Engineer: Which surface of the target does the binder cover? The target is a DJ-1/PfpI family protein from Brachyspira intermedia, possibly just one domain of it, and the binder is a nanobody.

Target sequence: MIKYFVDNNLTIGAICHGQQTLISAKVLEGKDATCYIGIRDDLMNAKANYKDEKVVVCGNIITSRCPDDLPYFAKEIIKKLK

Starting nanobody: QVQLVESGGGSVQAGGSLRLSCAASGNLENPFLAGWFRQGPGKEREGVASIIPAFGAPYYTDSVKGRFTISQDNAKNTIYLQMNSLKPEDTAMYFCAGPEYKEIDGIFILLRPYWGRGTQVTVSS

This is the structural model for those sequences.
């Protein structure tokens, strides 16, 4: 029920290959995102706006590329605490 | 009901060290993404450090990098903040907080956040 969580504004995090699940759920069209380089073409074929950045925030979806980017991923995650 | 309980605060001279603990108790169904926050006199609450348990990759705000270390003990459902080389500007109420999260098919869903009551840290010059 990934689409349900996205549609209800729950914060979603994906890093490295986890974006494949978002691609399969068809929730990335028109959205800024990043991913592990090995699935970049899959992300682009899903019509996402690929950004080669350590972390990309698009609404309630937060994406990062690899384990080295985890500090930046974590920073954006804690900003969602209110 | 989940509770976050901070401990380890106190008064210390500049250059000193303190170790804060945050214990999670209650009926936890999901792991926690835990963070430390602080609010100094007349200032807004700011994030200090966080850690994602599944990855072990900590984040630190710039003003504490190299001086503070976040760590965790999964067996005790506890996270720690080791604070070294303390400065008067570190004086604040320190809170631990974080959402529970659920991993579904390789992604993370952030769930309801919880906040502790805070522990006071006072650093005198």
């Amino acid at each position: 029920m990934i689409k349900y969580f996205v549609d209800n504004n729950l914060t979603i995090g994906a890093i490295c290959h986890g974006q494949q699940t978002l691609i399969s759920a068809k929730v990335l069209e028109g959205k800024d995102a990043t991913c592990y380089i090995g699935i970049r073409d899959d992300l682009m074929n899903a019509k996402a706006n690929y950004k080669d950045e350590k972390v990309v925030v698009c609404g309630n979806i937060i994406t990062s590329r690899c384990p080295d980017d985890l500090p930046y991923f974590a920073k954006e995650i804690i900003k969602k605490l209110k | 009901q989940v509770q976050l309980v901070e401990s380890g605060g106190g008064s210390v001279q500049a250059g000193g060290s303190l170790r804060l603990s945050c214990a999670a108790s209650g009926n936890l169904e999901n792991p926690f993404l835990a963070g430390w926050f602080r609010q100094g006199p007349g200032k807004e609450r700011e994030g200090v450090a966080s850690i994602i348990p599944a990855f072990g990759a900590p984040y630190y705000t710039d003003s504490v990098k190299g001086r503070f270390t976040i760590s965790q003990d999964n067996a005790k459902n506890t996270i720690y903040l080791q604070m070294n080389s303390l400065k008067p500007e570190d004086t604040a109420m320190y809170f631990c907080a974080g959402p529970e999260y659920k991993e579904i098919d390789g992604i993370f869903i952030l769930l309801r956040p919880y906040w502790g009551r805070g522990t006071q840290v006072t650093v005198s010059s």

Analyst: It covers a largely hydrophobic face, with helix residues from Leu70 to Leu81 on one side, Ile2, Phe5, Thr21 and Leu22 on the other, and an exposed stretch of backbone around Thr11 and Gly13. Numbering is sequential along each chain, with no antibody scheme. Every structure and outcome here is a computed prediction, not a laboratory measurement.

Engineer: What comes of tyrosine 59 to valine in CDR2, with isoleucine 107 to valine and phenylalanine 108 to tyrosine in CDR3?

Analyst: The modelled interaction gets stronger, and this variant becomes the template, the design that replacements are made on and compared with. Val59 still meets target Pro71 and Lys75. Val107 gives up target Ile12 and Gly18 but keeps Ile2, Thr21 and Leu22, while Tyr108 preserves the backbone hydrogen bond to target Gly13. Smaller side chains may settle more easily, since binder Ile52 now reaches target Leu70, but no single replacement can take the credit.

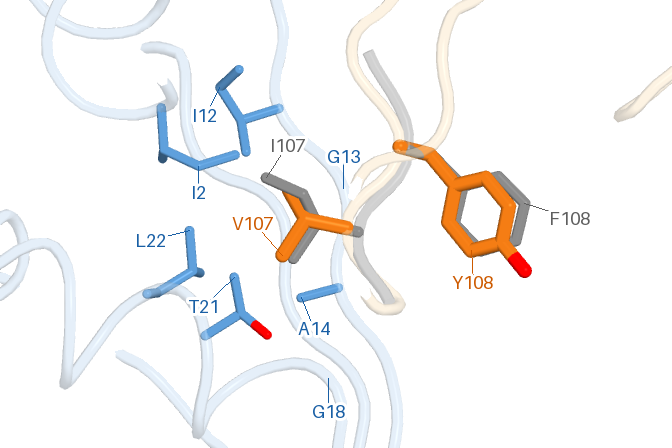
Isoleucine 107 to valine and phenylalanine 108 to tyrosine near target Ile2, Gly13, Thr21 and Leu22, with old side chains gray, new ones orange and target residues blue. Dashes in these pictures mark polar contacts in a single prediction; a bond that most other predictions lack is treated as absent in the text.

Engineer: And isoleucine 109 to leucine with leucine 110 to arginine, both in CDR3?

Analyst: The pair is expected to reduce affinity sharply. Leu109 trades target Leu10 for Met1. Arg110 adds a hydrogen bond to target Thr11 but loses Ile77, and hydrophobic contacts elsewhere drop away. A charged side chain is probably a poor substitute for leucine against that nonpolar helix.

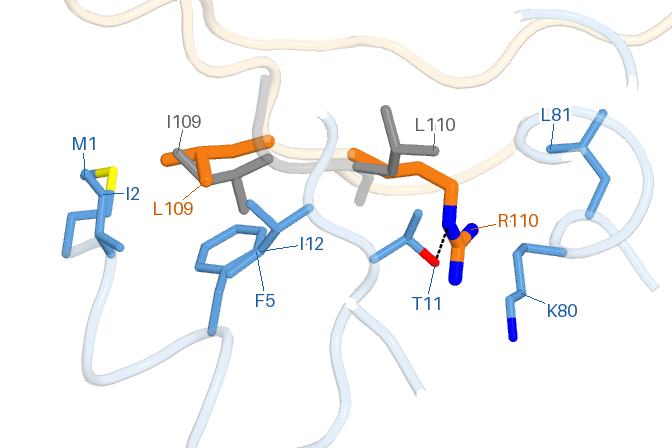
Isoleucine 109 to leucine and leucine 110 to arginine, with target Met1, Phe5, Thr11 and Ile12.

Engineer: How about leucine 33 to valine in CDR1 and isoleucine 104 to leucine in CDR3?

Analyst: Here the modelled interaction weakens. Leu104 adds target Phe5 to its contact with Ile2, but Val33 loses the hold that leucine has on target Ile77 and Ile78. Valine may be too short to reach the helix.

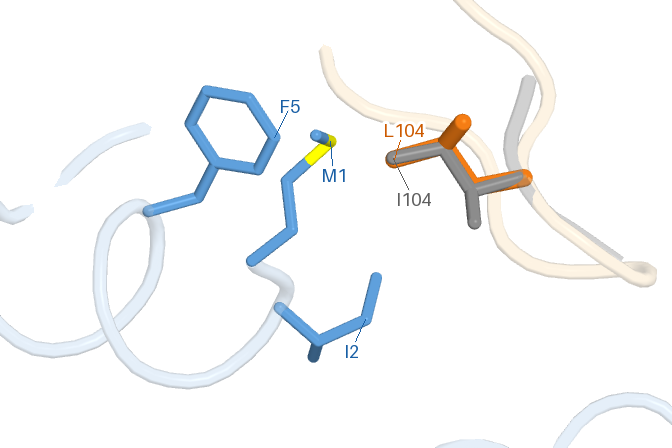
Isoleucine 104 to leucine beside target Met1, Ile2 and Phe5.

Engineer: What does glycine 106 to leucine do in CDR3?

Analyst: It is expected to reduce affinity. The glycine only grazes target Gly13, Ala14 and Gly18. Leucine gains a backbone hydrogen bond to target Ile15, yet binder Phe32 and Leu33 lose target Phe73 and Ile77, respectively. The loop may need glycine's flexibility or small size.

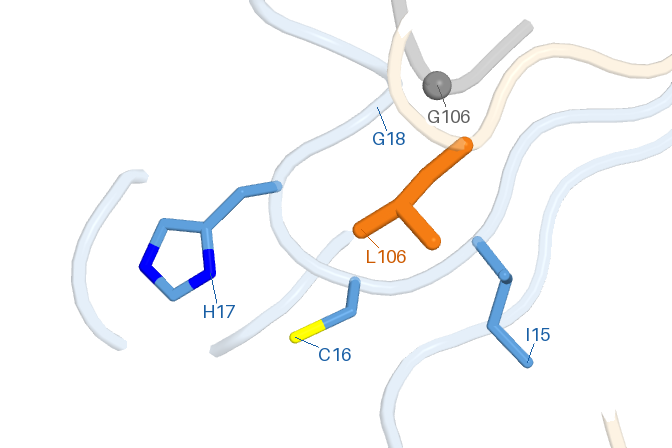
Glycine 106 to leucine next to target Ile15, Cys16, His17 and Gly18.

Engineer: Suppose glycine 106 to serine comes with phenylalanine 55 to glutamate in CDR2.

Analyst: The result is a weaker modelled interaction. Ser106 merely brushes target Gly18. Glu55 still lies against target Leu70, but offers a charged group in place of a nonpolar ring. Either that mismatch or the loss of glycine could be responsible.

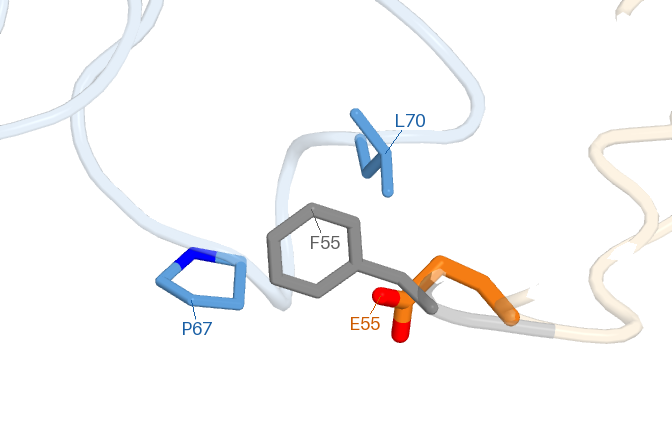
Phenylalanine 55 to glutamate near target Pro67 and Leu70.

Engineer: What about tyrosine 108 to asparagine and isoleucine 109 to tyrosine?

Analyst: Affinity is expected to fall. Asn108 keeps the backbone bond to target Gly13, and Tyr109 leaves target Leu10 for Met1 and Ile2. Meanwhile binder Ile104, Asp105 and Leu110 lose their packing against target Ile2, Thr21 and Ile77, respectively. The ring at 109 may displace its neighbours.

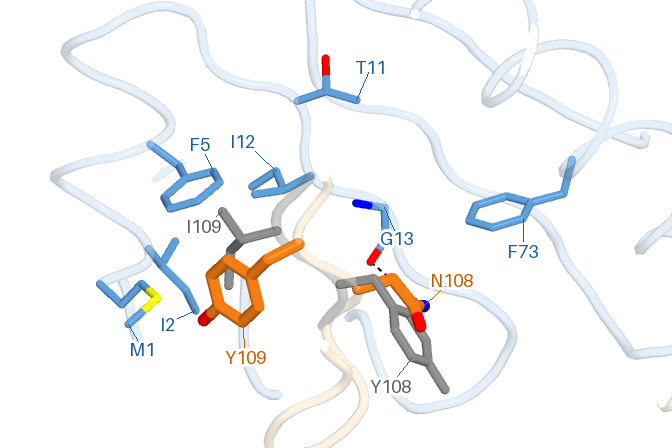
Isoleucine 109 to tyrosine and tyrosine 108 to asparagine, with target Met1, Ile2, Phe5, Ile12 and Gly13.

Engineer: How do glycine 98 to leucine, tyrosine 108 to valine and proline 113 to tyrosine fare in CDR3?

Analyst: Together they weaken the modelled interaction. Val108 retains the backbone bond to target Gly13 but no longer rests against it, perhaps for want of a ring. Tyr113 makes fuller contact with target Leu81 than proline does, while Leu98 has no stable partner and binder Pro99 loses Leu81.

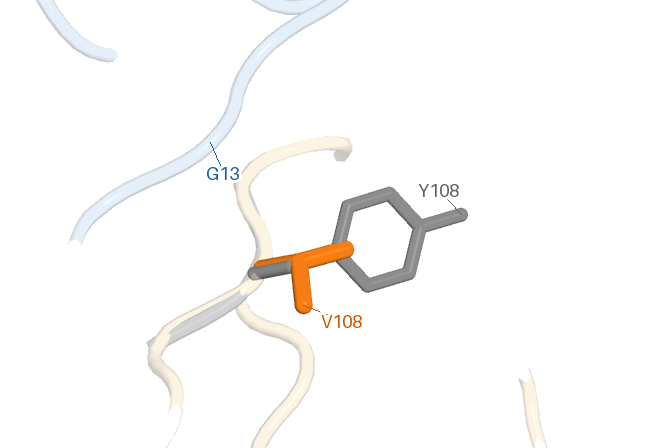
Tyrosine 108 to valine beside target Gly13.

Engineer: And isoleucine 52 to leucine alone, in CDR2?

Analyst: That replacement is expected to reduce affinity. Both isomers touch target Leu70, Phe73 and Ala74, so the contacts do not explain the difference.

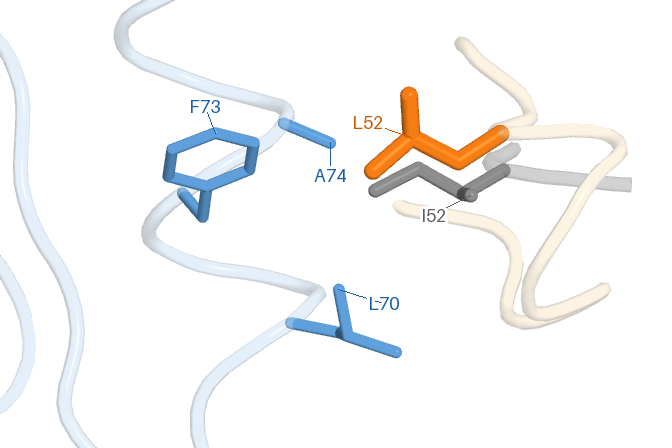
Isoleucine 52 to leucine against target Leu70, Phe73 and Ala74.

Engineer: What follows from valine 107 to methionine with leucine 111 to alanine in CDR3?

Analyst: The modelled interaction gets far weaker, and the binder can no longer be placed reliably. In the template, Val107 nestles among target Ile2, Thr21 and Leu22, while Leu111 only skims target Leu10. Methionine might be too long, or Leu111 might support the loop, but both ideas are speculative.

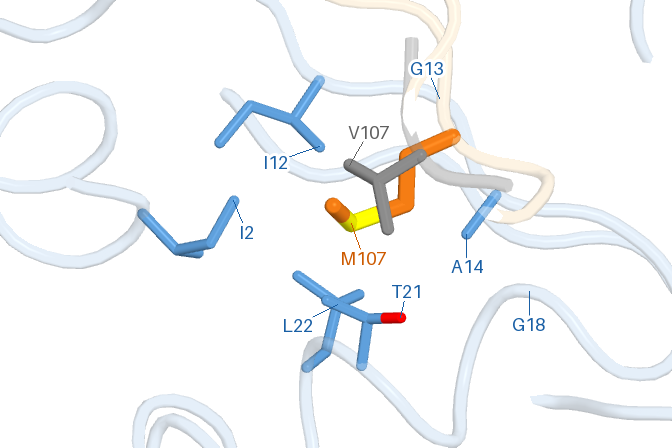
Valine 107 to methionine, with target Ile2, Gly18, Thr21 and Leu22.

Engineer: What about glutamate 29 to arginine in CDR1 and proline 99 to valine in CDR3?

Analyst: This variant is expected to enhance affinity and becomes the template. Neither residue at 29 holds a lasting target contact, and Val99 meets target Leu81 as proline does. The contacts leave the gain unexplained, though altered charge or backbone freedom could contribute.

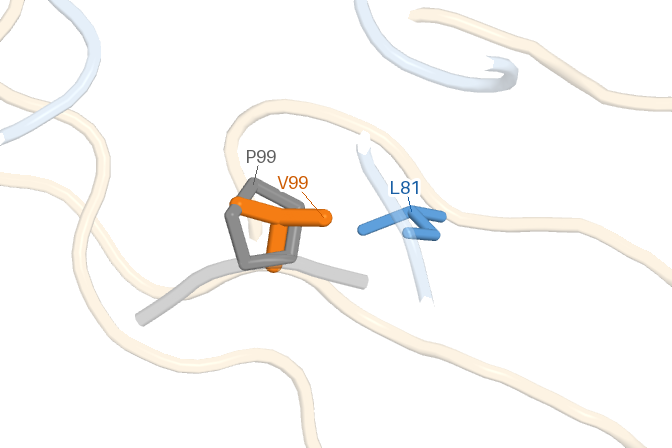
Proline 99 to valine beside target Leu81.

Engineer: What if isoleucine 52 to leucine is paired with proline 113 to asparagine?

Analyst: The modelled interaction gets stronger, and both replacements carry forward. Leu52 touches target Leu70 and Ala74, where isoleucine in the preceding template reaches only Ala74. Asn113 keeps target Leu81, and binder Lys65 no longer sits near the like charge of target Lys75, which may ease repulsion. Since Leu52 alone fares worse on an earlier template, its effect may depend on context, or Asn113 may supply the gain.

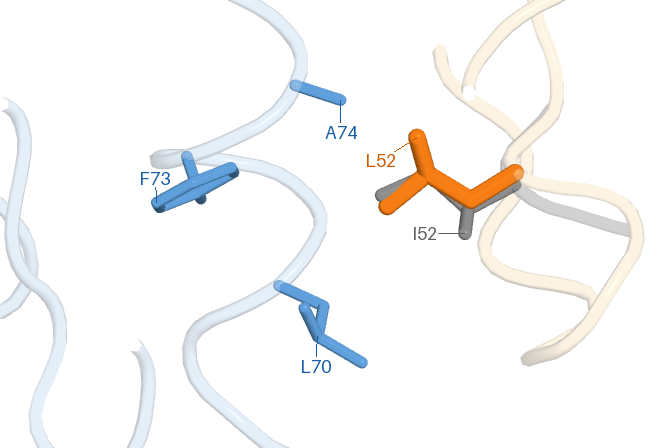
Isoleucine 52 to leucine, with target Leu70, Phe73 and Ala74.

Engineer: How does alanine 57 to valine in CDR2 go with isoleucine 109 to tryptophan and leucine 110 to asparagine?

Analyst: A large drop in affinity is expected. Val57 shifts from target Leu70 to Pro71, and Asn110 loses target Ile77. Trp109 leaves target Leu10 for Met1 and Ile2, while binder Ile104 and Val107 both lose Ile2. As with tyrosine, a ring at 109 seems to crowd out other contacts.

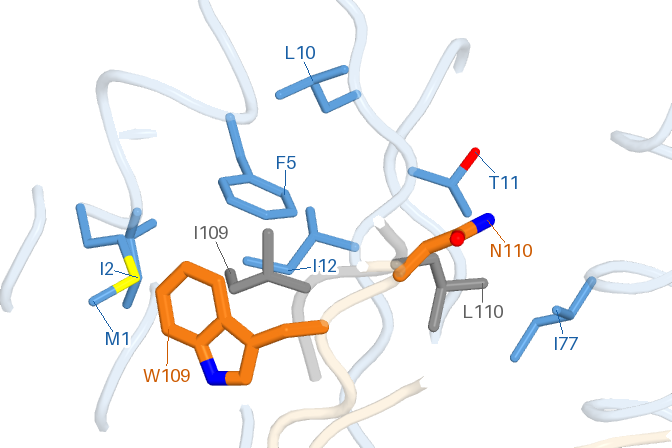
Isoleucine 109 to tryptophan and leucine 110 to asparagine among target Ile2, Phe5, Leu10, Thr11 and Ile77.

Engineer: And lysine 102 to leucine, isoleucine 104 to phenylalanine and isoleucine 109 to leucine, all in CDR3?

Analyst: They make the modelled interaction much weaker. Leu102 drops lysine's faint touch on target Phe5, Phe104 loses Phe5 too, and Leu109 again exchanges target Leu10 for Met1. New contacts, including a backbone bond from binder Gly106 to target Ile15, do not compensate. Every replacement at 109 so far loses Leu10, suggesting that isoleucine's shape matters, although none comes alone.

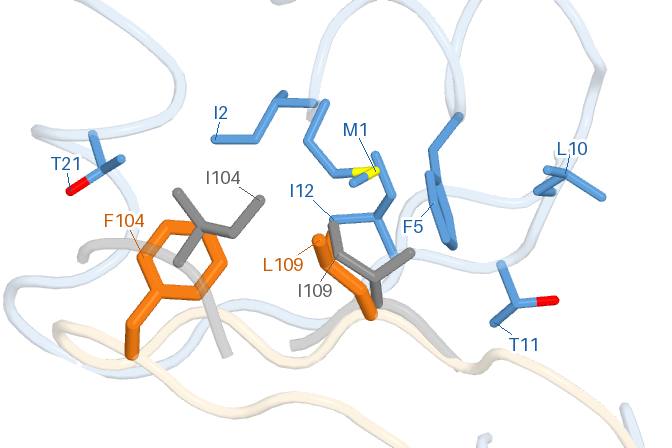
Isoleucine 109 to leucine and isoleucine 104 to phenylalanine near target Met1, Ile2, Phe5 and Leu10.

Engineer: What happens with aspartate 105 to phenylalanine, leucine 111 to methionine and asparagine 113 to serine in CDR3?

Analyst: Expected affinity goes down, and the binder shifts on the target. Phe105 keeps the backbone bond to target Thr21 but loses the packing there. Met111 grazes target Leu81 instead of Leu10, and Ser113 adds target Ile78. Binder Leu33 leaves target Ile77 and Ile78 for Leu70. With so much moving, the cause is hard to assign.

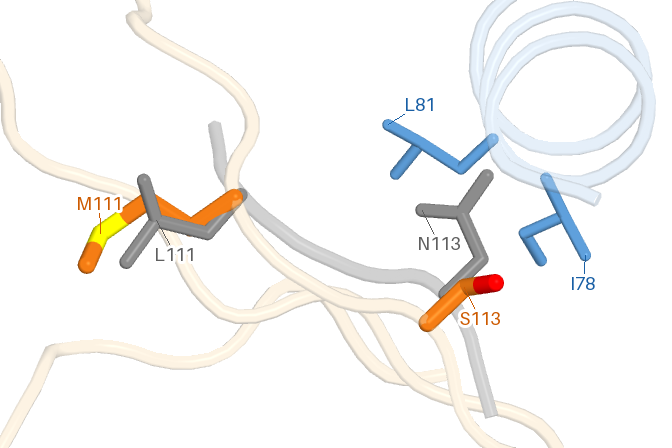
Asparagine 113 to serine and leucine 111 to methionine near target Ile78 and Leu81, with the old binder laid onto the new pose.

Engineer: How about leucine 110 to methionine by itself?

Analyst: The modelled interaction weakens greatly. Methionine keeps the backbone bond to target Thr11 and still touches Ile77, but binder Phe32 loses target Phe73 and binder Ile104 loses target Phe5. Taken with arginine and asparagine, this suggests that the position needs leucine's branched shape as well as its hydrophobicity.

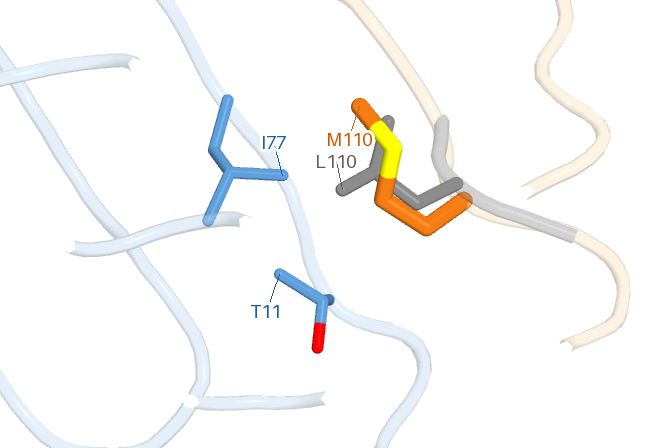
Leucine 110 to methionine beside target Thr11 and Ile77.

Engineer: And alanine 57 to valine by itself?

Analyst: It is expected to enhance affinity, and it joins the template. Valine keeps alanine's contact with target Leu70 and adds Pro71, plausibly filling a small nonpolar gap. The large loss in the earlier variant containing Val57 therefore points to its companions at 109 and 110.

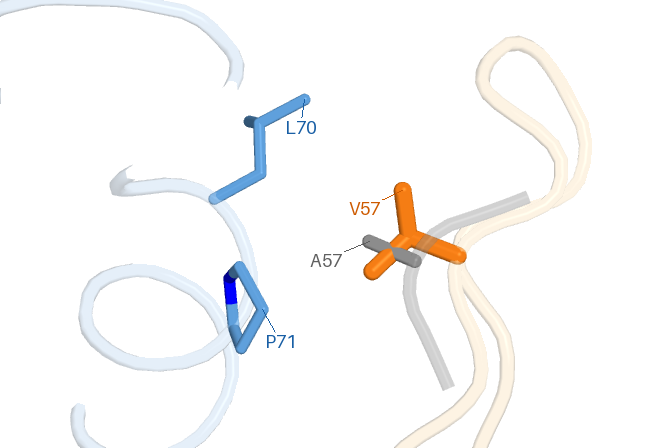
Alanine 57 to valine against target Leu70 and Pro71.

Engineer: Which design comes out best overall?

Analyst: The one just formed, which carries Arg29, Leu52, Val57, Val59, Val99, Val107, Tyr108 and Asn113. Its interface is confidently predicted, and its modelled interaction is far stronger than the starting nanobody's.

Final nanobody: QVQLVESGGGSVQAGGSLRLSCAASGNLRNPFLAGWFRQGPGKEREGVASILPAFGVPVYTDSVKGRFTISQDNAKNTIYLQMNSLKPEDTAMYFCAGVEYKEIDGVYILLRNYWGRGTQVTVSS

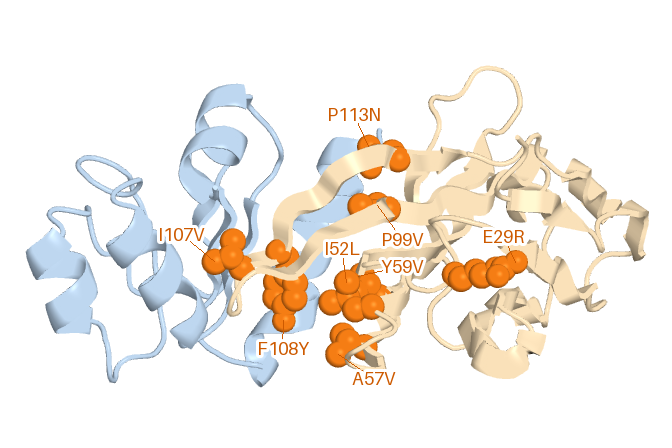
The whole final complex, with the target pale blue, the binder pale orange and side chains that differ from the start as orange spheres.

Engineer: So what does this target want from a binder?

Analyst: The predictions favor a CDR3 whose backbone bonds to target Thr21, Gly13 and Thr11 through binder positions 105, 108 and 110. Around those bonds they favor branched aliphatic side chains: Ile104, Val107 and Ile109 for the patch around target Ile2 and Phe5, and above all Leu110 against target Ile77. Position 106 does best as glycine, and 108 appears to suit an aromatic ring.

Along the target helix from Leu70 to Leu81, they favor nonpolar cover from binder Phe32, Leu33, Leu52, Phe55, Val57, Val59 and Val99, supported by framework Phe37 and Trp115. They count against replacing Leu110, even with methionine. Less certainly, since these replacements come in combination, they count against rings or leucine at 109, methionine at 107, a shorter side chain at 33 and a charge at 55. An extra hydrogen bond is not favored when it comes at the cost of this hydrophobic fit.